Interviewer: One leucine stands out on this target, the succinyl-CoA synthetase beta chain with its ATP-grasp domain. It sits in a loop between a glycine and an asparagine. What meets it?

Target: MAAAATKERVTEAFKIILSDDKVKAVLVNIFGGIVRCDLIADGIIGAVAEVGVNVPVVVRLEGNNAELGAKKLADSGLNIIAAKGLTDAAQQVVAAVEGK

Starting nanobody: QVQLVESGGGLVQAGGSLRLSCAASGFTFSTATGRWYRQAPGKEREWVAAILSSGSPTYYADSVKGRFTISRDNAKNTVYLQMNSLKPEDTAVYYCNVQERGLYRPADNYWGQGTQVTVSA

The two are predicted to dock like this:
């Protein structure tokens, strides 16, 4: 399923990225294509839940059900910031790194 | 002061069951994510299970799916791991991890001291 595949890929990416202790935030920018963004969000939530990412994770989703996906991310209770678009995502990453 | 205290480990025969508990204090537990990890001798620590602050969803490593159940009781500030159908491969020190919601700042992770689980053939 798309959520399971997303979870697997994002989990492996987090492990690689966060092996560098200088990383202060992570940006996840995903286009859904034919896959619904709410299913992609389920995968991202699972990955963050598994890895225990201790830095802010900014997520931008584009595609079908992007608004529902963003809501799932925001409501997850995890350290995930749902961005509206690429400019917003960039601004949120800067804010997260600066502690704003 | 933050404390996580694991309990419930021990020696059990293959096929048996154990229930681990992780009692938390000194921080806001109800908004935190709960996790269990384990480390067998000579191996890297590996993730076992996770539970979101509301009690769902739950997530499991493939090696324990269908046999282990993570749960939480927010009134008791406790995370549990019910381990059924235990195998010798499950022998490890089991660690509780609890992570606060940080959002715009680093999320604090807290770790327990570990509890030994030994599964004999």
């Amino acid at each position: 399923m798309a959520a399971a595949a997303t979870k697997e890929r994002v989990t492996e990416a987090f492990k690689i990225i966060l092996s560098d202790d200088k990383v202060k935030a992570v940006l996840v920018n995903i286009f859904g294509g034919i896959v619904r963004c709410d299913l992609i969000a389920d995968g991202i939530i699972g990955a963050v839940a598994e890895v225990g990412v201790n830095v802010p994770v900014v997520v931008r989703l584009e595609g079908n059900n992007a608004e529902l996906g963003a809501k799932k991310l925001a409501d997850s209770g995890l350290n995930i910031i749902a961005a509206k678009g690429l400019t917003d995502a960039a601004q949120q990453v800067v804010a997260a790194v600066e502690g704003k | 002061q933050v404390q996580l205290v694991e309990s419930g480990g021990g020696l059990v025969q293959a096929g048996g069951s154990l229930r681990l508990s992780c009692a938390a204090s000194g921080f806001t537990f109800s908004t935190a994510t709960g996790r269990w990890y384990r480390q067998a001798p000579g191996k890297e620590r590996e993730w076992v299970a996770a539970i979101l602050s509301s009690g769902s969803p739950t997530y499991y490593a493939d090696s324990v799916k269908g046999r282990f159940t993570i749960s939480r009781d927010n009134a008791k500030n406790t995370v549990y791991l019910q381990m059924n159908s235990l195998k010798p491969e499950d022998t490890a020190v089991y660690y509780c991890n609890v992570q606060e919601r940080g959002l715009y700042r680093p999320a604090d992770n807290y770790w327990g001291q570990g509890t030994q689980v030994t599964v004999s053939a």

Designer: That is the target's Leu78. The binder's Thr33 and Leu52 pack on it, while Arg101, Leu103 and Arg105 work the loop around it. Tyr59 and Arg35 cover the neighbouring helix, near Ala49. Binder numbers simply count along the chain. Structures and binding effects here are all computed inferences, not observations, so real binding remains unknown.

Interviewer: Take Y59W + P106T. Does this mutant lose or gain affinity relative to the running best, which is still the start?

Designer: Tyr59 packs on the target's Gly46 and Ala49; Pro106 only grazes Asn54, Pro56 and Asn79. Neither gain nor loss is predicted, so the start stays. Trp59 keeps those contacts and adds Lys7 and Ile45, and Thr106 packs on Asn54. Arg35, however, loses its hydrogen bond to the backbone of Val48, which may offset the larger ring's extra contact.

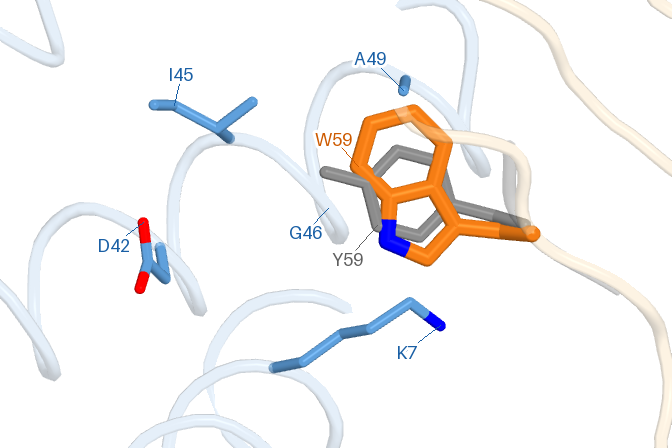
Y59W beside target residues Lys7, Asp42, Ile45, Gly46 and Ala49, with the old side chain gray, the new one orange and the target's residues blue. Each close-up shows one of several predicted models, with close polar atoms joined by dashes; the discussion ignores those that don't recur across predictions.

Interviewer: Next, L52D + R101Y + P106F. Is it predicted to strengthen or weaken binding?

Designer: Leu52 packs on Leu78. Arg101's side chain hydrogen-bonds to the backbone of Ala74 and packs on Gly77, and Pro106 has only marginal contacts. The mutant is predicted to weaken binding severely and is dropped. The model finds no placement it can trust, so there are no new contacts to read. A charged Asp facing a leucine is a plausible problem, but the three substitutions can't be separated.

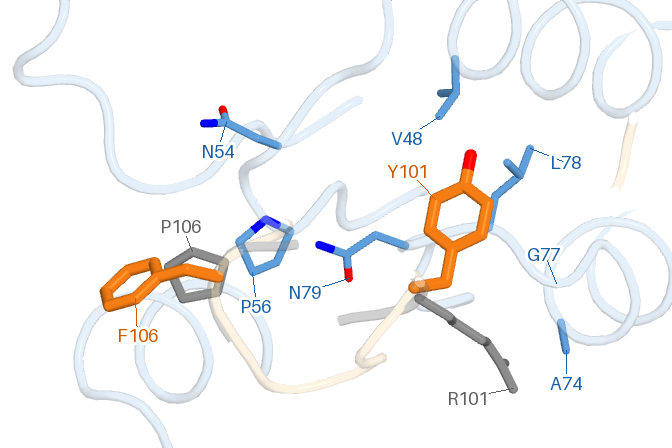
R101Y and P106F, laid onto the earlier design's pose, near target residues Val48, Asn54, Pro56, Ala74, Gly77, Leu78 and Asn79.

Interviewer: If A50F + G102D were the only difference from the running best, would predicted binding remain the same?

Designer: Ala50 packs on the target's Ala49, and Gly102 comes only slightly near Asn79. No, binding would decrease by a large margin, so the start is kept. Again the pose is unreliable. Phe is far bulkier than Ala and may crowd the helix, though Asp102 also brings in a charge and could share the blame.

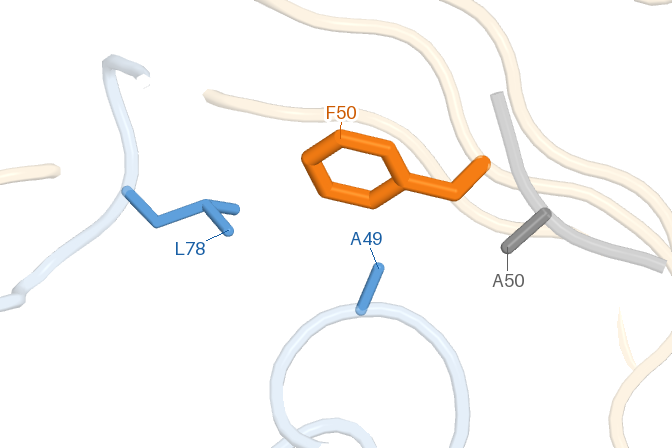
A50F near target residues Ala49 and Leu78.

Interviewer: Thinking about R101L + L103D. Worth it?

Designer: Arg101 has the Ala74 and Gly77 contacts already described. Leu103 packs on Ile81, and its backbone hydrogen-bonds to Asn79. Not for binding; no real change is expected, and the start remains the running best. Leu101 now packs on Leu78 and Asn79, while Asp103 hardly reaches Asn79. The new greasy contact may make up for what is lost.

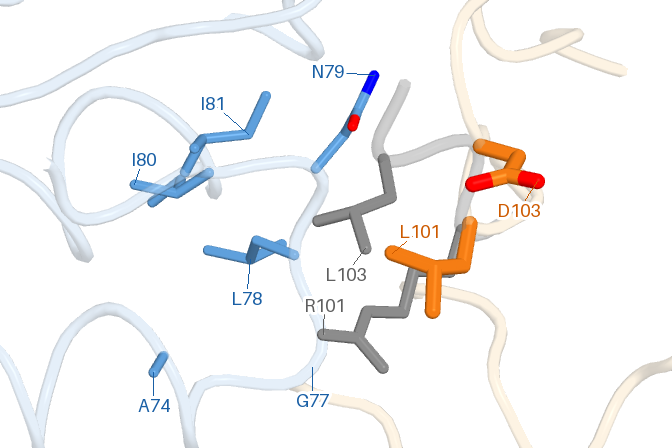
R101L and L103D near target residues Ala74, Gly77, Leu78, Asn79, Ile80 and Ile81.

Interviewer: And G34L + G102A + R105G: does affinity go up or down?

Designer: Gly34 has no steady contact with the target, and Gly102 barely meets Asn79. Arg105's backbone hydrogen-bonds to Asn79. A loss of affinity is predicted, a plain one, so the mutant is not adopted. Ala102's backbone takes up a hydrogen bond to Asn79, but Gly105 makes only faint contacts and Arg35 loses its bond to Val48's backbone. Those losses may outweigh the gain; which substitution matters is unclear.

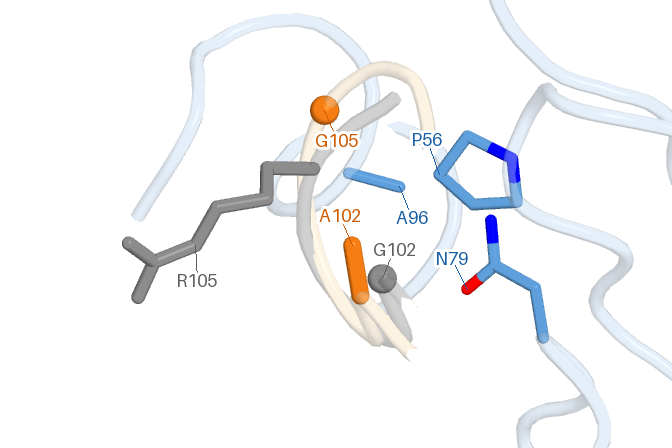
R105G and G102A near target residues Pro56, Asn79 and Ala96.

Interviewer: S54V + G102A + N109T brings Ala102 back in other company. Stronger or weaker?

Designer: Ser54 touches nothing steadily, Gly102 is marginal at Asn79, and Asn109 is marginal at Gly52 and Asn54. This mutant is predicted to strengthen binding, and it becomes the running best. The backbones of Ala102 and Glu100 now both hydrogen-bond to Asn79. Leu103 gives up its own backbone bond there but packs on Asn79, and Arg101's side chain moves from Ala74's backbone to Gly77's. The firmer hold on Asn79 may help, though credit belongs to the set.

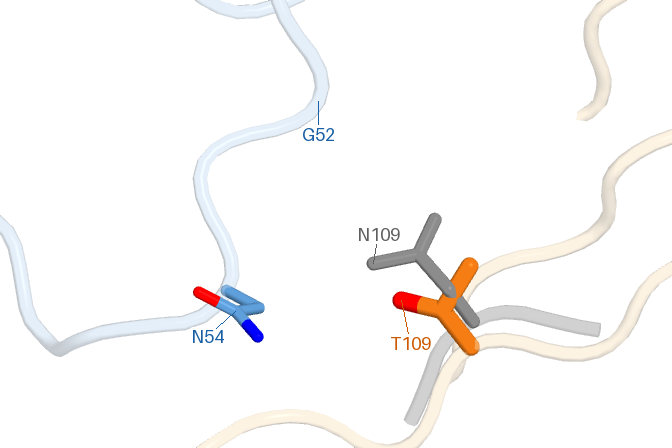
N109T near target residues Gly52 and Asn54.

Interviewer: From that new running best, if L52N + R105L + P106E were the only difference, would binding hold?

Designer: Leu52 still packs on Leu78, while Arg105 and Pro106 have only slight contacts, around Pro56 and Asn54. No, predicted binding would decrease greatly, and the mutant is set aside. No dependable pose emerges. Polar Asn is a poor match for Leu78, a likely factor, but Leu105 and the charged Glu106 changed too.

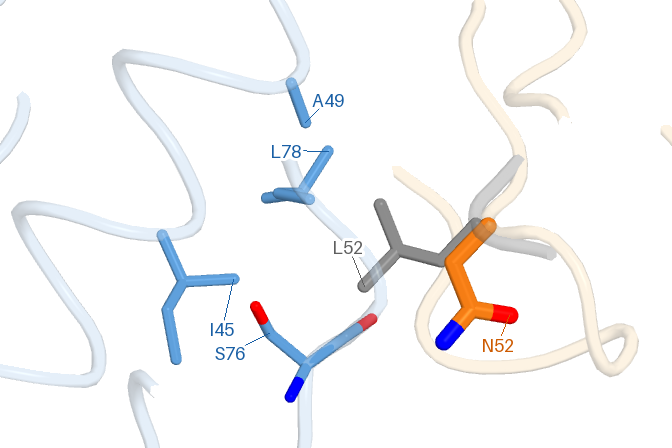
L52N, laid onto the earlier design's pose, near target residues Ile45, Ala49, Ser76 and Leu78.

Interviewer: T33R + Y59S, then. Worth it?

Designer: Thr33 packs on Leu78, and Tyr59 on Gly46 and Ala49. Probably not; binding is predicted to fall a long way, and the running best stands. The model can't place this mutant reliably. Ser59 lacks the aromatic ring, and Arg33 puts a long charged chain where a small one packed. Either could hurt.

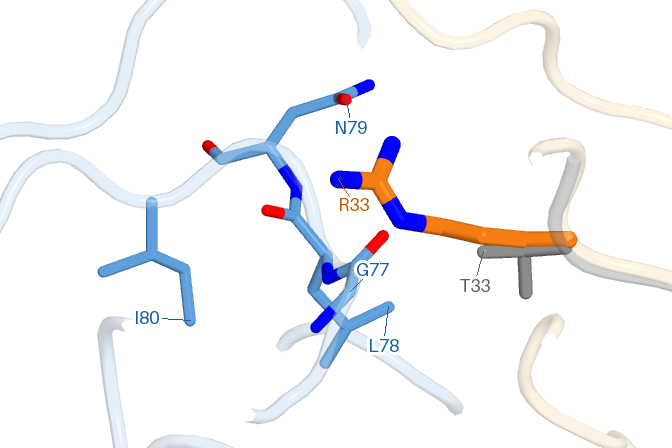
T33R, laid onto the earlier design's pose, near target residues Gly77, Leu78, Asn79 and Ile80.

Interviewer: What about S56G + P57K, a pair in the second loop? Gain or loss of affinity?

Designer: Neither Ser56 nor Pro57 has a steady contact with the target. A gain in affinity is predicted, and this mutant is the new running best. Gly56 and Lys57 still touch nothing steadily, but nearby Val54 now packs on Ser76 and Gly77. The loop may have resettled; the contacts don't show how, or which substitution is responsible.

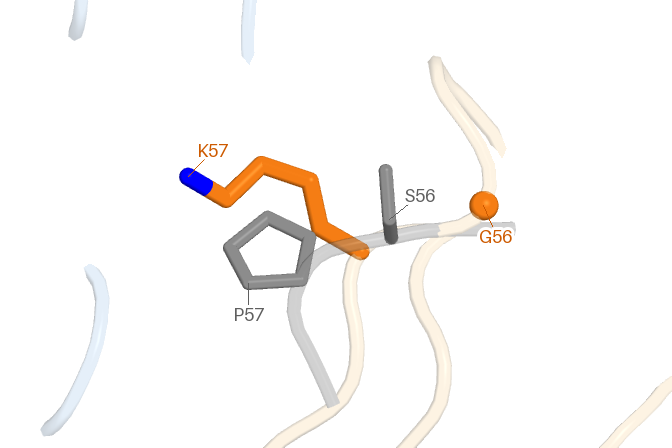
S56G and P57K, with no target residue close enough to be drawn.

Interviewer: Y104W + R101Q + R105S: is binding predicted to strengthen or weaken?

Designer: Tyr104 packs on Ile81, Ala95, Ala96 and Lys100 and hydrogen-bonds to Gln92. Arg101 bonds to Gly77's backbone and packs on it; Arg105 just brushes Pro56. Binding is predicted to weaken sharply, so nothing carries over. Trp104 still packs on Ile81, Gln92 and Ala96 but loses the hydrogen bond. Gln101 keeps only its packing. Losing two polar anchors at once is a likely cause.

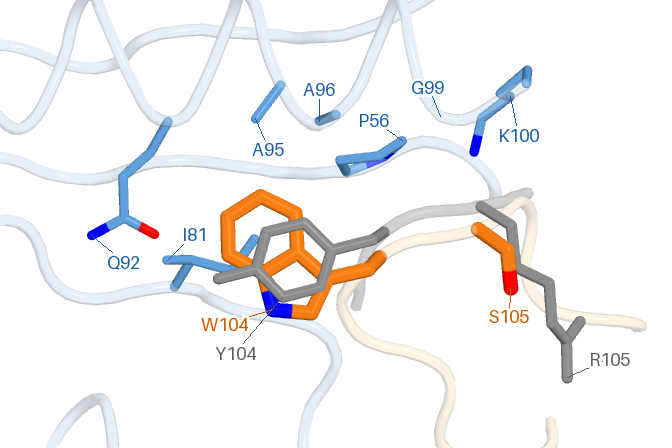
Y104W and R105S near target residues Pro56, Ile81, Gln92, Ala95, Ala96, Gly99 and Lys100.

Interviewer: If A32S + G34L + D108N were the only difference from the running best, would binding remain the same?

Designer: None of the three original residues has a steady target contact. No, predicted binding would increase, and this mutant becomes the running best. The new residues don't touch the target steadily either. Elsewhere, Arg101's side chain adds a hydrogen bond to Leu78's backbone, and Thr109 packs on Asn54. The effect looks indirect, and the contacts don't say which substitution drives it.

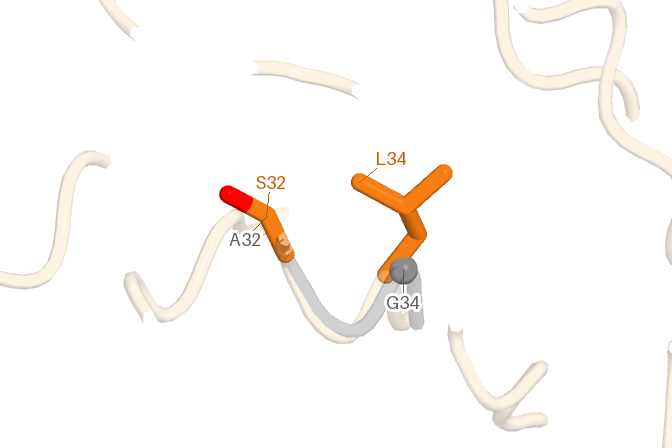
A32S and G34L, with no target residue close enough to be drawn.

Interviewer: Thinking about T31V + L52H + R105F. Worth it?

Designer: Leu52 packs on Leu78; Thr31 and Arg105 have only glancing contacts, at Gly77 and at Asn54 and Pro56. Probably not; a large drop in binding is predicted, and the mutant is discarded. Its pose can't be trusted. His52 is more polar than leucine, so it may suit Leu78 poorly, but the other two substitutions remain possible culprits.

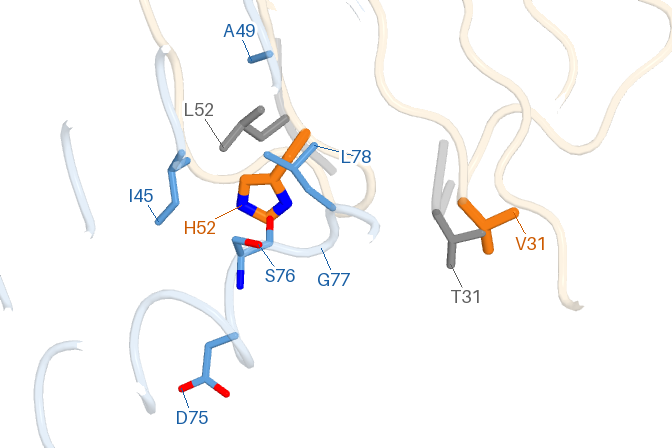
L52H and T31V, near target residues Ile45, Ala49, Asp75, Ser76, Gly77 and Leu78.

Interviewer: Does E100N + R105M + P106Q lose or gain affinity?

Designer: Glu100's backbone hydrogen-bonds to Asn79, while Arg105 and Pro106 lie at the edge of contact with Asn54 and Pro56. A heavy loss of affinity is predicted, so the running best is unchanged. Asn100 drops that bond, Arg101 loses its bond to Gly77's backbone, and Tyr104 no longer packs on Gln92 or Ala95. The third loop seems to lose its grip as a unit.

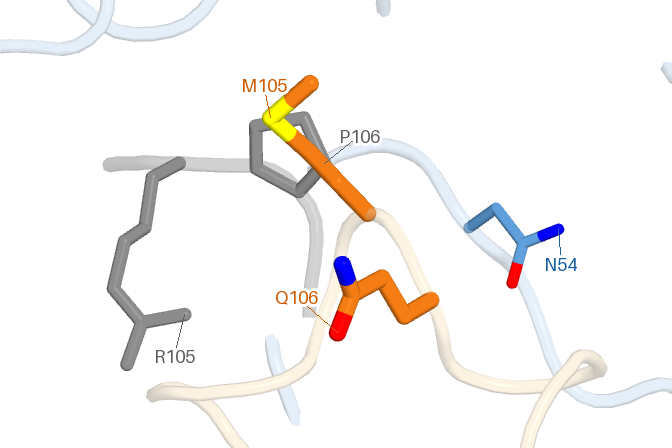
R105M and P106Q near target residue Asn54, with the old binder laid onto the new pose.

Interviewer: S53H + Y59H + R105P: stronger or weaker?

Designer: Tyr59 packs on Gly46 and Ala49; Ser53 and Arg105 contribute little. Predicted to weaken binding, and by a lot, so it goes no further. There are new contacts: His53 on Gly77, His59 on Ile45 and Ala49, Pro105 on Pro56, and a Tyr37 bond to Glu50's backbone. But Arg101 loses its bond to Leu78's backbone, and Ala107 its backbone pairing with Asn54. Those lost hydrogen bonds may cost more than the added packing returns.

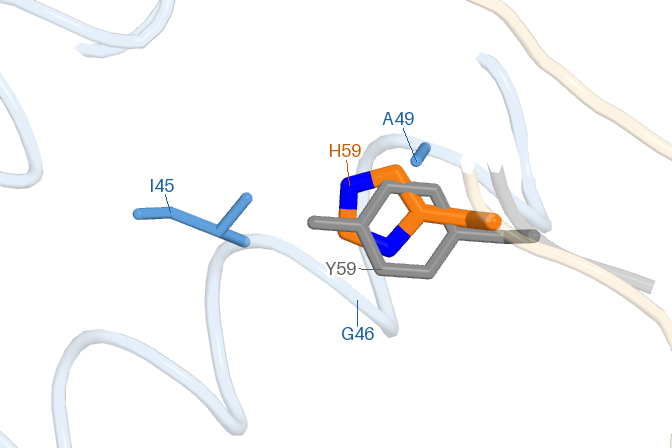
Y59H near target residues Ile45, Gly46 and Ala49.

Interviewer: If Y59F + Q99K were the only difference, would predicted binding stay put?

Designer: Tyr59 sits as before. Gln99's side chain hydrogen-bonds to Val53's backbone and to Asn54. No, it would decrease greatly, and the running best stays. No reliable pose is found. Phe keeps the ring and loses a hydroxyl, while Lys swaps a neutral amide for a charge. The second change looks more disruptive, but nothing here isolates it.

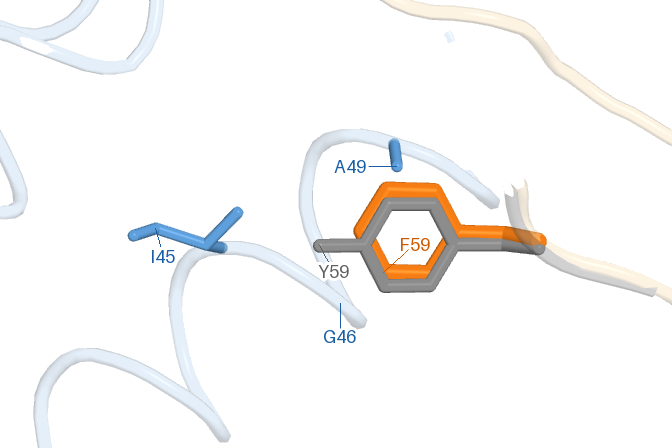
Y59F, laid onto the earlier design's pose, near target residues Ile45, Gly46 and Ala49.

Interviewer: L103D + Y104V + R105I. Worth it?

Designer: Leu103 packs on Asn79, Ile80 and Ile81. Tyr104 packs on Ile81, Gln92, Ala95 and Ala96 and bonds to Gln92; Arg105 is peripheral. Probably not; binding is predicted to fall steeply, and the mutant is rejected. Asp103 and Val104 make no steady contact, and Arg101 loses its bonds and packing. Ile105 does pack on Pro56, which seems too little to compensate for the lost aromatic and greasy contacts.

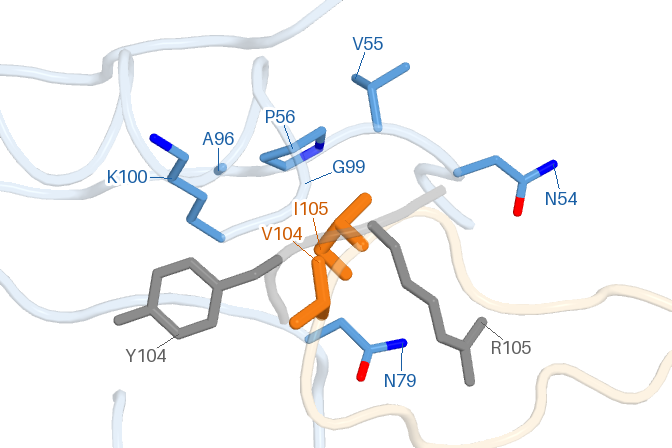
Y104V and R105I near target residues Asn54, Val55, Pro56, Asn79, Ala96, Gly99 and Lys100.

Interviewer: And A102N + Y104T + A107S: gain or loss?

Designer: Ala102's backbone bonds to Asn79, Tyr104 has the contacts just listed, and Ala107 packs on Asn54 and pairs with its backbone. A plain loss of affinity is predicted, so the running best holds. Asn102 and Ser107 keep their backbone bonds, but Thr104 touches nothing steadily. Gln99 also loses its bond to Asn54, and Arg101 its bond to Leu78's backbone. The missing aromatic ring is a likely contributor.

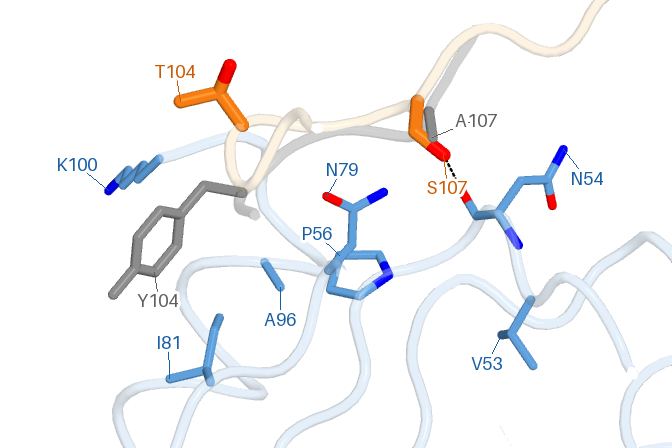
Y104T and A107S near target residues Val53, Asn54, Pro56, Asn79, Ile81, Ala96 and Lys100.

Interviewer: E100L + R101P + A102M: does it strengthen or weaken binding?

Designer: The backbones of Glu100 and Ala102 hydrogen-bond to Asn79, and Arg101's side chain bonds to the backbones of Gly77 and Leu78. Predicted to weaken it drastically, so it is not kept. The pose is unreliable. Pro101 cannot supply Arg's hydrogen bonds, a likely factor among three simultaneous substitutions.

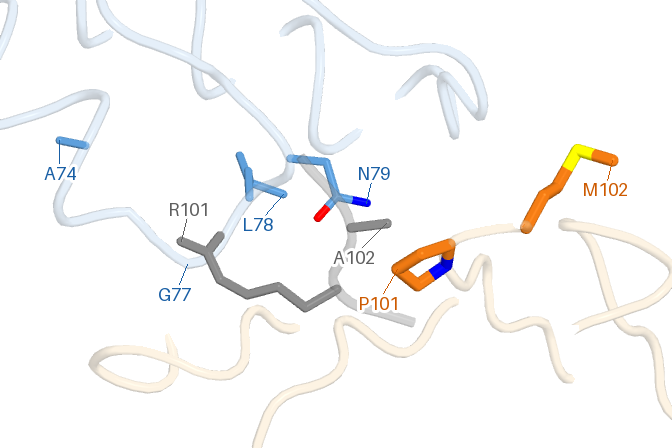
R101P and A102M, laid onto the earlier design's pose, near target residues Ala74, Gly77, Leu78 and Asn79.

Interviewer: So which design stands as the overall best?

Designer: The mutant that added A32S + G34L + D108N, on top of S54V + G102A + N109T and S56G + P57K. Its predicted binding is far stronger than the start's.

Final design: QVQLVESGGGLVQAGGSLRLSCAASGFTFSTSTLRWYRQAPGKEREWVAAILSVGGKTYYADSVKGRFTISRDNAKNTVYLQMNSLKPEDTAVYYCNVQERALYRPANTYWGQGTQVTVSA

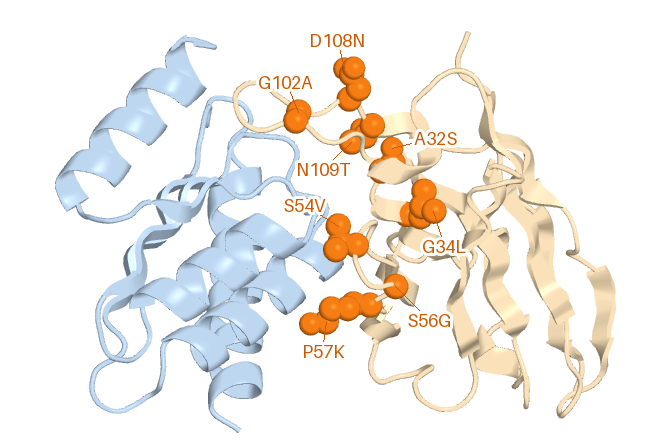
The whole final complex, target pale blue and binder pale orange, with the side chains that differ from the start as orange spheres.

Interviewer: What does this target want from a binder?

Designer: The predictions favor a greasy Leu52 and a small Thr33 against Leu78, and a small Ala50 by Ala49. Position 59 favors a large aromatic: Trp looks neutral, while mutants with Ser, His or Phe fall. In the third loop, they favor Arg101 bonding to the backbones of Gly77 and Leu78, Tyr104 reaching Ile81 and Gln92, and Gln99 and Ala107 holding the Val53 and Asn54 stretch. The backbones at 100 and 102 serve Asn79.

Some advice stays tentative. Leu101 with Asp103 is neutral in the starting design, yet Asp103 appears in a steep loss later, alongside other changes. Every mutant altering Arg105 is predicted to be worse, though Arg105 touches little and always changes in company, so keeping it is simply cautious. Avoid polar or charged residues at 52, bulk at 50, and loss of the aromatic at 104. Positions without direct contact deserve attention too, since two of the predicted gains come entirely from them.